Side-chain replacements in a nanobody against a HIT domain-containing protein

The target is a HIT domain-containing protein with the sequence: MKTIFSKIINKEIKADIVYEDDDIIAFKDIYPAAPIHILFVPKKEIQNLAYATEDDLILLGKIQLAIAKVARDLGIDKEGYRVVSNIGDFGGQTVQQMHYHLLGGKKLGTKMD

The starting nanobody, numbered sequentially along the chain, is: EVQLVESGGGLVQPGGSLRLSCAASGRTSRIVAMGWYRQAPGKGRELVAGIYVVYGDTGYADSVKGRFTISRDNAKNTLYLQMNSLRPEDTAVYYCAFARKYVDLPYPKGYDYWGQGTLVTVSS

Computed backbone of the complex, before any changes:
């Protein structure tokens, strides 16, 4: 069964897209955990960071730069933000497709669990 | 907190139909996904049908496609499963589940709230 993110990439489900290029799509979380909560998903189907290989070096870099660009465009770059990717069951991954959370727009707590 | 209560299970002959209901109470806003799972004796819980609430997109297990239909009544905070052309292999305890975050429909570990289950027995 395809993930919800694959359906968003293929435009089968309409999401609120904030950034897109040939390799990456970014869209607002439907129920954000912070005033800014955006998901960055590589279009290449990779389960999570543990399944990335050296062939993905450029893509992984592009994801980080896209996050930084969007944070700058939204005006949260100077005050700061958090970038999270959850890996596996213990990491809290609930969609088995690589994605990064951009969280910001308020002072975030320092608790990491 | 969300509380989920399933109803509508029972004994039915092969080829029959049942409609399951899942009544939700408590803080039922901001639900991303809802689903029906079943657990036969000696087996793990498996997806039957799921829905991404805001998007309206649905998913079904291959074994029930064309026979079962998931639906919801927004006004009553109720999730339904219409089960037609029932077979003995559909015998299981059926659970509803709700998630406040994106989840893969087949994977129960992503769901935040579960009902207690309703038994469906398909037998002559």
């Amino acid at each position: 069964m395809k993930t919800i993110f694959s359906k968003i990439i293929n435009k089968e489900i309409k999401a609120d897209i904030v950034y897109e290029d040939d390799d990456i799509i970014a869209f607002k979380d439907i129920y954000p955990a912070a005033p800014i909560h955006i998901l960055f998903v590589p279009k290449k189907e990779i389960q999570n960071l543990a399944y990335a290989t050296e062939d993905d070096l450029i893509l992984l870099g592009k994801i980080q730069l896209a996050i930084a660009k969007v944070a700058r465009d939204l005006g949260i770059d100077k005050e700061g933000y958090r970038v999270v990717s959850n890996i596996g069951d213990f990491g809290g991954q609930t969609v088995q497709q690589m994605h990064y959370h951009l969280l910001g727009g308020k002072k975030l707590g320092t608790k990491m669990d | 907190e969300v509380q989920l209560v399933e109803s509508g299970g029972g004994l039915v002959q092969p080829g029959g139909s049942l409609r399951l209901s899942c009544a939700a109470s408590g803080r039922t806003s901001r639900i991303v996904a809802m689903g029906w799972y079943r657990q036969a004796p000696g087996k793990g819980r498996e997806l039957v049908a799921g829905i991404y609430v805001v998007y309206g997109d649905t998913g079904y297990a291959d074994s029930v496609k064309g026979r079962f239909t998931i639906s919801r009544d927004n006004a009553k905070n109720t999730l339904y499963l219409q089960m037609n052309s029932l077979r003995p292999e559909d015998t299981a305890v059926y659970y509803c589940a709700f998630a406040r975050k994106y989840v893969d429909l087949p994977y129960p570990k992503g769901y935040d709230y579960w009902g207690q289950g309703t038994l469906v027995t398909v037998s002559s």

All structures and binding outcomes here are predictions from modeled complexes, not measurements.

The first trial makes the replacements Y102L/V103A in CDR3, and the binder is expected to bind much less tightly. Binder Tyr102 originally rests against target Ile4, Phe5, Asp29, Ile30 and Leu39 and hydrogen bonds to the backbone of target Ile30, while binder Val103 only grazes the target. Both side chains shrink, which may leave too little nonpolar contact, but the variant has no reliable pose to confirm this. The starting design remains the current lead.

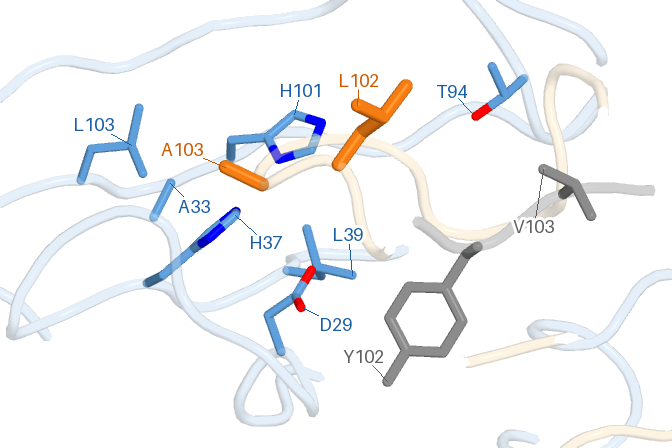
Y102L/V103A laid onto the earlier pose near target Asp29, Leu39 and Thr94, with old side chains gray, new ones orange and target residues blue. Only one of the repeated predictions is pictured each time, with dashes for its possible hydrogen bonds; the discussion ignores those that don't recur across predictions.

The next trial is K101R/Y102L/V103A. Put simply, the binder is predicted to stick far less tightly. Binder Lys101 lies against target Thr94, and arginine preserves its positive charge. That conservative addition does not rescue the other two replacements, and no dependable complex emerges.

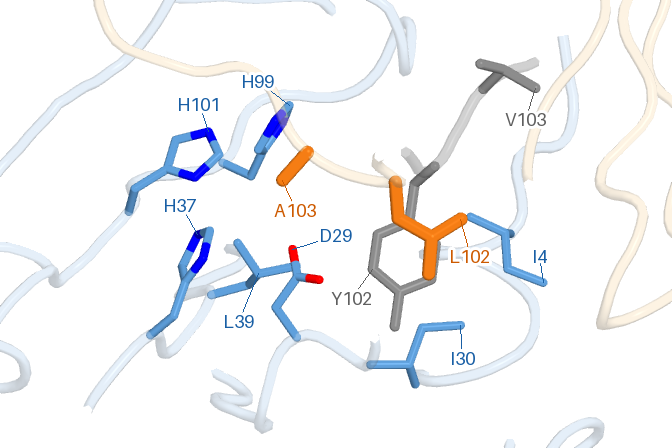
Y102L/V103A near target Ile4, Asp29, Ile30 and Leu39.

V32A/Y102L/V103A likely gives a much poorer binder than the current lead. Binder Val32, in CDR1, touches target Ile30 and Tyr31, so this variant trims nonpolar side chains in two loops at once. Its placement on the target is again uncertain.

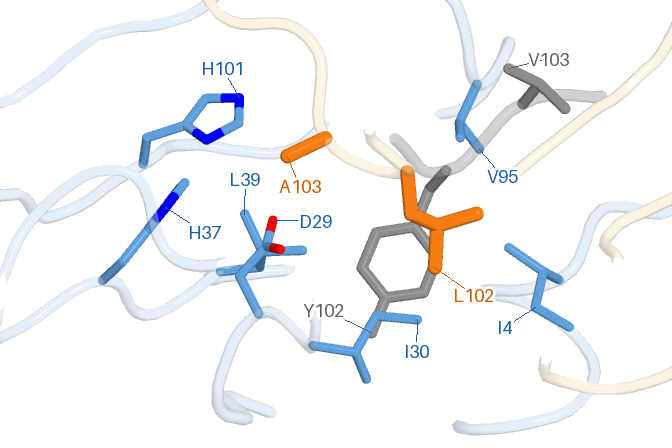
Y102L/V103A near target Ile4, Ile30, Leu39 and Val95.

The predicted affinity of K101R/V103P/L105F comes out far behind the current lead. Binder Leu105, which meets target Met1, becomes bulkier, while proline at 103 restricts the backbone between binder Tyr102 and Asp104. Both of these neighbors hydrogen bond to target Thr94 through their main chains, so distortion here could be costly, though no trustworthy pose shows it.

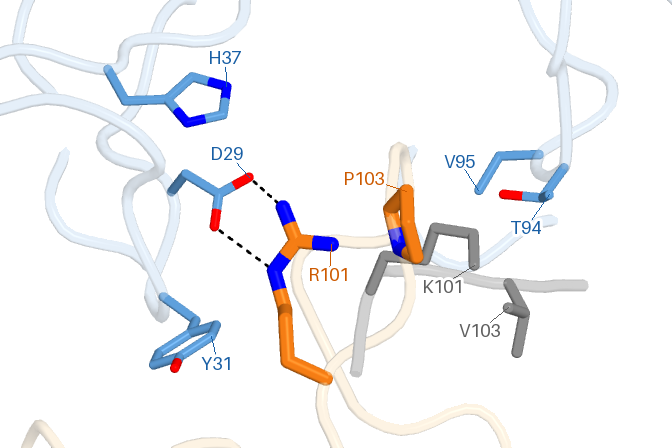
K101R/V103P near target Tyr31, Thr94 and Val95.

Modeling estimates that V32A/V103A greatly diminishes binding. Binder Tyr102 is intact, yet the complex cannot be placed with confidence, so losing that ring is not the only route to a large drop. The smaller side chains may give up useful packing or alter the shapes of the loops.

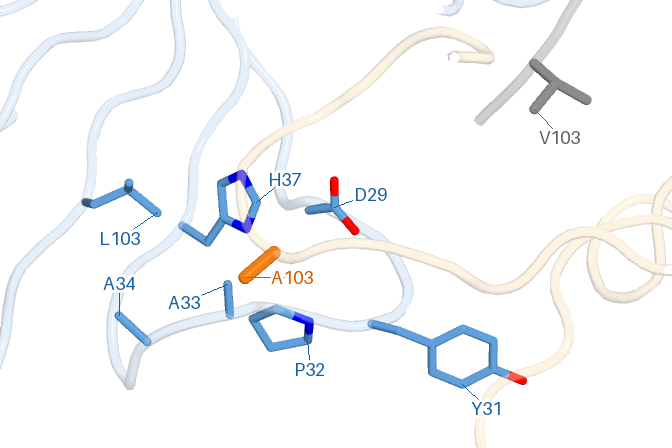
V103A laid onto the earlier pose near target Asp29, Tyr31 and Pro32.

With R30L/K101T, the binder is expected to bind much less tightly. Binder Arg30, in CDR1, lies against target Tyr31 and hydrogen bonds to the backbone of target Pro32. A leucine side chain cannot donate such a bond, and threonine at 101 has less reach than lysine toward target Thr94. Either could matter, as the new pose is unresolved.

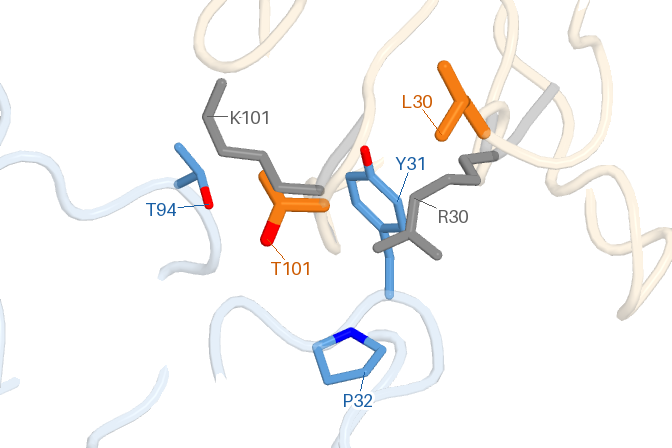
R30L/K101T near target Tyr31, Pro32 and Thr94.

Y55F/D104P is predicted to make the binder stick far less tightly. Binder Tyr55, in CDR2, covers target Ile4 and Ile13, and phenylalanine removes only its hydroxyl. Binder Asp104 pairs backbone to backbone with target Thr94, touches target Val95 and hydrogen bonds to the backbone of target Gln96. Proline lacks both an amide hydrogen and a carboxylate, making it the likelier cause, but there is no reliable structure to check. The starting design is still the current lead.

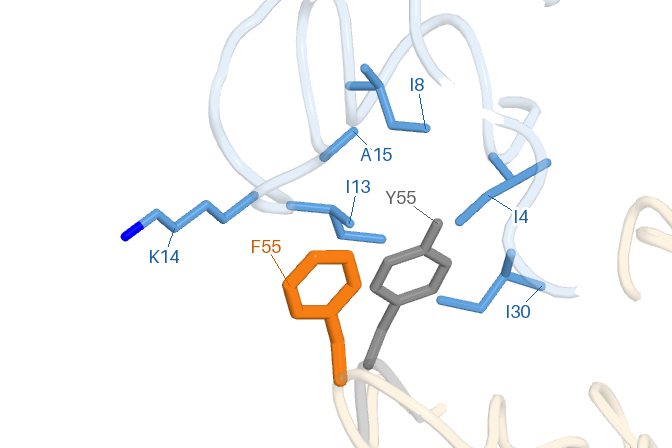
Y55F laid onto the earlier pose near target Ile4, Ile8, Ile13 and Ile30.

Y102L/P106D likely gives a better binder than the current lead. Binder Leu102 gives up the tyrosine's contacts with target Asp29, Ile30 and Leu39, but nestles against target Ile4, Phe5 and Val95 and keeps the backbone bond to Thr94. Binder Asp106 touches target Met1, as proline did. Since Y102L fared badly alongside V103A, its effect seems to depend on the surrounding loop, which may adjust more freely without proline. Both replacements are carried forward in a new current lead.

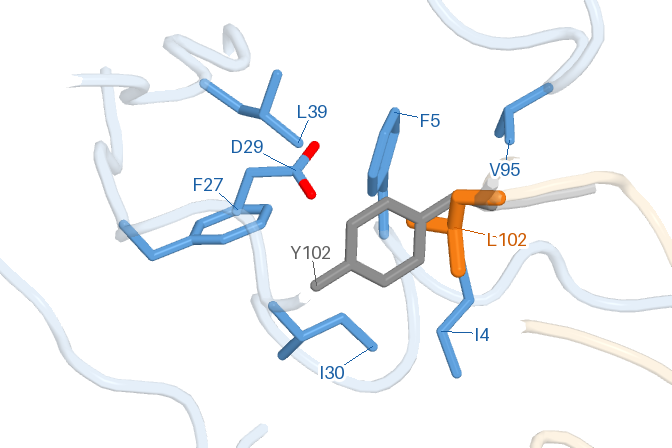
Y102L near target Ile4, Phe5, Ile30 and Val95.

For Y52F/Y55S/G110A, predicted affinity falls far behind the current lead. In CDR2, binder Tyr52 rests on target Ile4, and binder Tyr55 spans target Ile4, Ile13 and Ile30. Serine is too small to cover those isoleucines, and alanine may constrain CDR3 where binder Gly110 brushes target Thr94. Without a dependable pose, these causes remain conjecture.

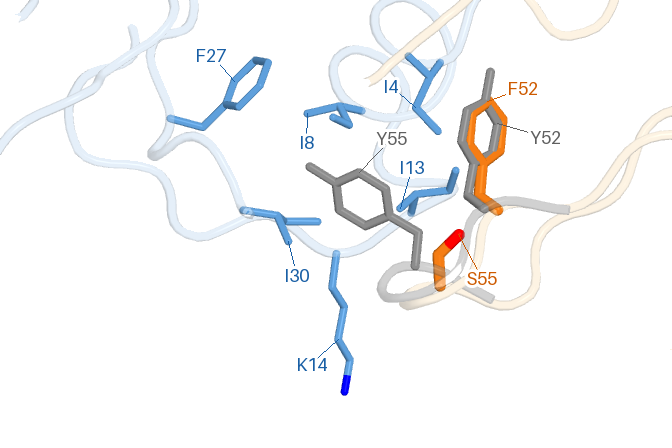
Y52F/Y55S near target Ile4, Ile8, Ile13 and Ile30.

Modeling estimates that Y52V/D106T diminishes binding. Binder Val52 still reaches target Ile4, and binder Thr106 still meets target Met1, but Leu102 of the binder loses touch with target Val95. A smaller side chain at 52 or a changed loop at 106 may have loosened the neighboring fit.

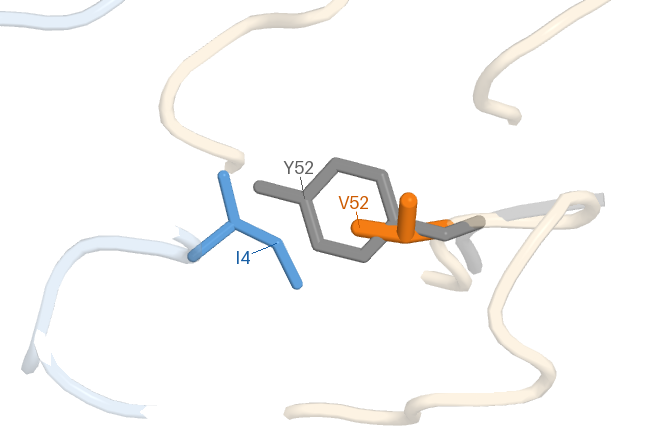
Y52V beside target Ile4.

With V32N/Y55R, the binder is expected to bind much less tightly. Binder Asn32 keeps the contact with target Tyr31. Binder Arg55 retains the tyrosine's isoleucine partners and even adds a hydrogen bond to the backbone of target Lys14. The contacts alone do not explain the drop, but placing polar and charged groups against largely nonpolar surfaces may cost more in lost hydration than the new bond returns.

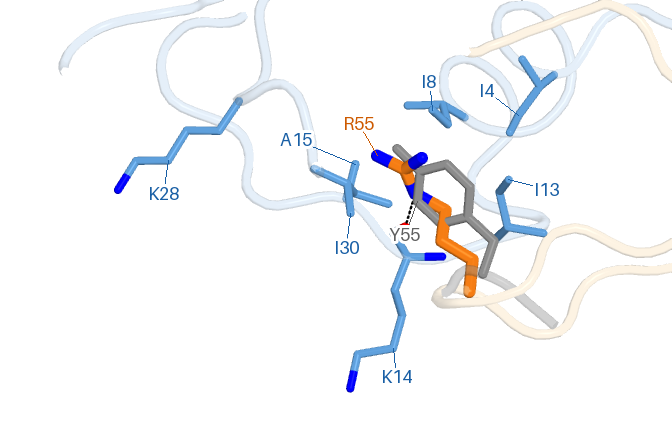
Y55R near target Ile4, Ile13, Lys14 and Ile30.

Put simply, Y52S/Y55H is predicted to make the binder stick far less tightly. Both CDR2 tyrosines become smaller and more polar, and no convincing complex forms in the model. The result fits a need for broad hydrophobic cover over target Ile4 and its neighbors.

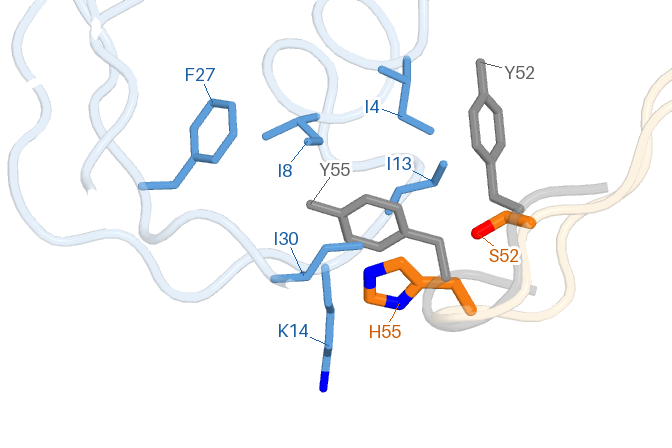
Y52S/Y55H laid onto the earlier pose near target Ile4, Ile13 and Ile30.

R30M/T58K likely gives a poorer binder than the current lead. In that lead, binder Arg30 leans on target Tyr31 and hydrogen bonds to its backbone, whereas Met30 makes no lasting contact. Binder position 58 only skims target Lys7 before and after. The lost arginine contacts are a plausible cause, although bringing one lysine near another could also contribute.

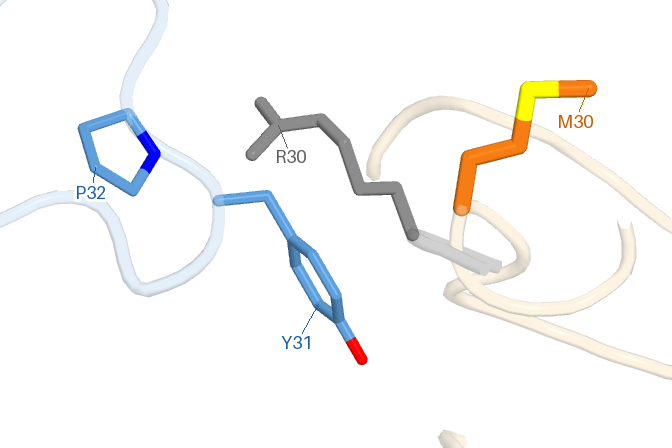
R30M near target Tyr31 and Pro32.

The predicted affinity of A33V/K101R/V103A comes out ahead of the current lead. Binder position 33 has no persistent target contact as either residue. Binder Arg101 merely grazes target Gly92 and Thr94, and Ala103 sits on target Thr94 as valine did. These contacts do not account for the gain. K101R and V103A both appeared in heavy predicted losses earlier, so Val33 or the acquired Asp106 may change how the loops accommodate them. All three replacements enter the current lead.

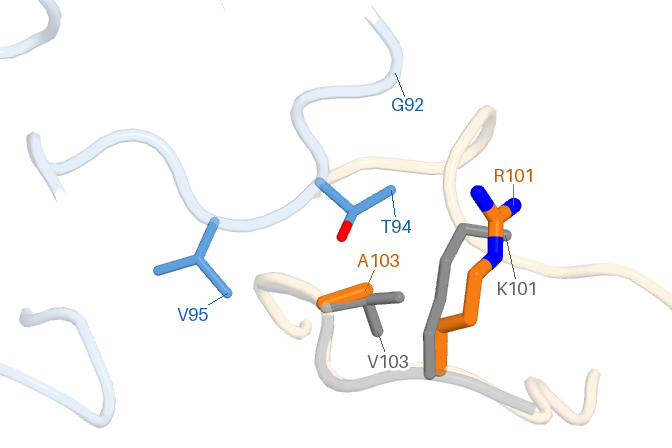
K101R/V103A near target Gly92, Thr94 and Val95.

Modeling estimates that V32A/R101H boosts binding. Binder Ala32 still touches target Tyr31, while His101 has no steady partner on the target. The larger changes lie elsewhere. Binder Ile31 gains a backbone hydrogen bond to target Tyr31, binder Tyr55 reaches target Ala15, and binder Leu102 trades target Ile4, Phe5 and Val95 for Ile30. Smaller side chains may let the binder settle closer to the target loop bearing Ile30 and Tyr31, although V32A belonged to much weaker predicted binders in the starting background. This variant becomes the current lead.

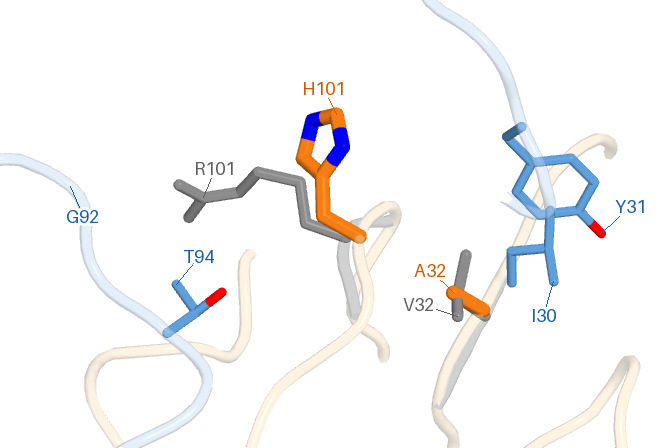
V32A/R101H near target Ile30, Tyr31, Gly92 and Thr94.

With R30F/V54L/D104F, the binder is expected to bind much less tightly. Binder Arg30 and Val54 both adjoin target Tyr31, with Val54 also on target Ile30, so bulkier groups there may crowd that loop. Phenylalanine at 104 also lacks the carboxylate suited to bonding with the backbone of target Gln96. The pose is too uncertain to distinguish these effects.

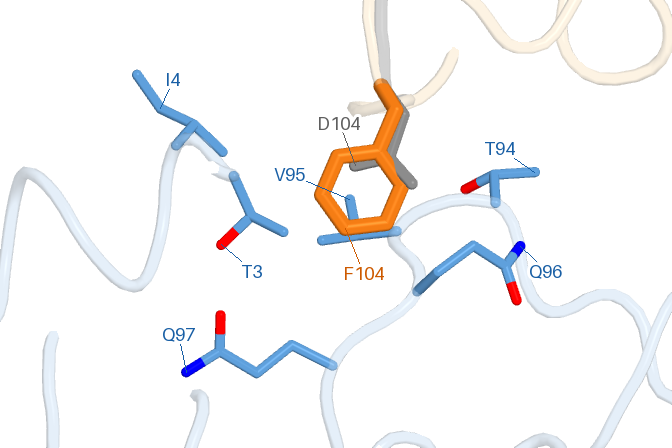
D104F laid onto the earlier pose near target Thr94, Val95 and Gln96.

Y55K/L102I is predicted to make the binder stick far less tightly. Binder Tyr55 covers target Ile4, Ile8, Ile13, Ala15 and Ile30, but lysine keeps only Ile13 and adds a hydrogen bond to the backbone of target Lys14. Binder Ile102 preserves the leucine's contacts, and binder Asp106 moves closer to target Met1. The lost hydrophobic cover is the likelier cause, and again a bond to target Lys14 does not compensate.

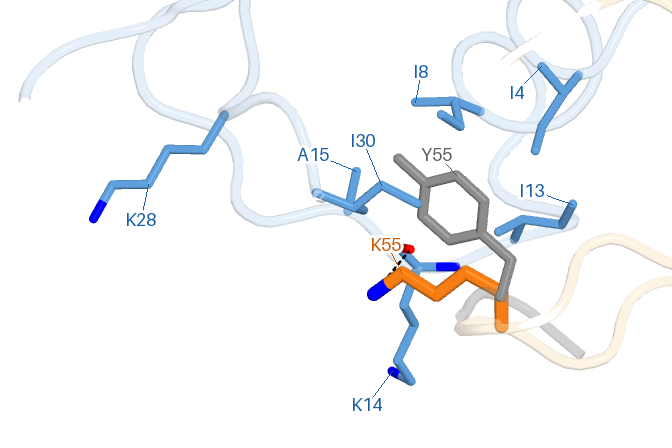
Y55K near target Ile4, Ile8, Ile13, Lys14 and Ile30.

L102Y/D106P, which restores two starting residues, likely gives a much poorer binder than the current lead. Binder Tyr102 regains target Ile4, Phe5, Asp29 and Leu39, though not its original hydrogen bond to Ile30, while binder Pro106 and His101 rest on target Met1 and Thr94, respectively. However, binder Tyr55 loses target Ala15, Asp57 loses its packing on target Lys7, and Ala103 loses target Thr94. Extra contact at one position may thus unsettle the rest. The result supports Leu102 and Asp106 as a pair, without separating them.

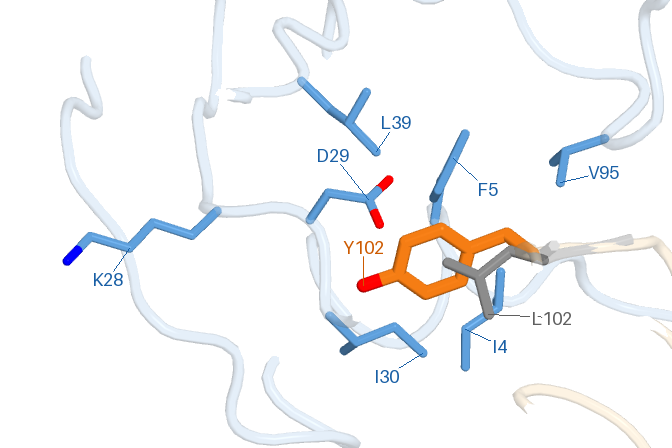
L102Y near target Ile4, Phe5, Asp29, Ile30 and Leu39.

The best design overall carries V32A/A33V/K101H/Y102L/V103A/P106D. It has a confidently modeled interface and is predicted to bind far better than the starting nanobody. Its sequence is: EVQLVESGGGLVQPGGSLRLSCAASGRTSRIAVMGWYRQAPGKGRELVAGIYVVYGDTGYADSVKGRFTISRDNAKNTLYLQMNSLRPEDTAVYYCAFARHLADLDYPKGYDYWGQGTLVTVSS

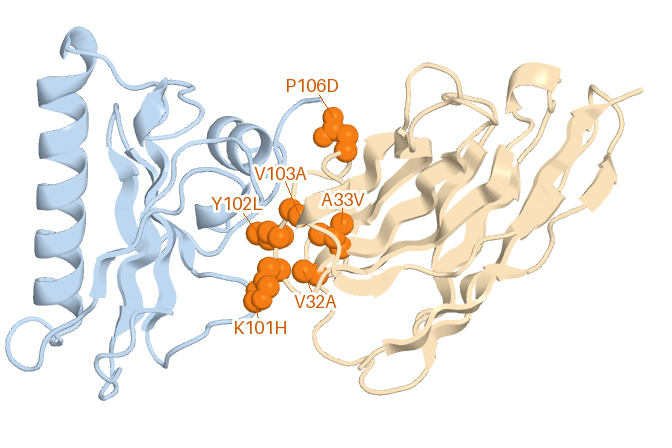
The final complex, with the target pale blue, the binder pale orange and side chains that differ from the start shown as orange spheres.

Against this target, the predictions favor aromatic cover from CDR2, with binder Tyr52 on target Ile4 and binder Tyr55 across target Ile4, Ile8, Ile13, Ala15 and Ile30. At target Tyr31, they favor Arg30, a small Ala32 and Val54 on the binder, together with a backbone hydrogen bond from binder Ile31. In CDR3, they favor Leu102 paired with Asp106, a small Ala103, and an Asp104 that bonds to the backbone of target Thr94 and Gln96. Binder Val33 and His101 accompany predicted gains without steady target contact. Salt bridges from binder Asp57 to target Lys7 and binder Lys109 to target Asp89 persist, as does the packing of binder Leu47 and Leu105 on target Met1.

The predictions disfavor small or positively charged residues at binder position 55, smaller residues at 52, hydrophobic substitutes for Arg30, proline at 103 or 104, and phenylalanine at 104. Every replacement was tried in company, so these preferences are inferences, and several depend on the background. Overall, the models favor nonpolar cover of the target's isoleucines and intact backbone pairing on its loops over added contacts at any single position.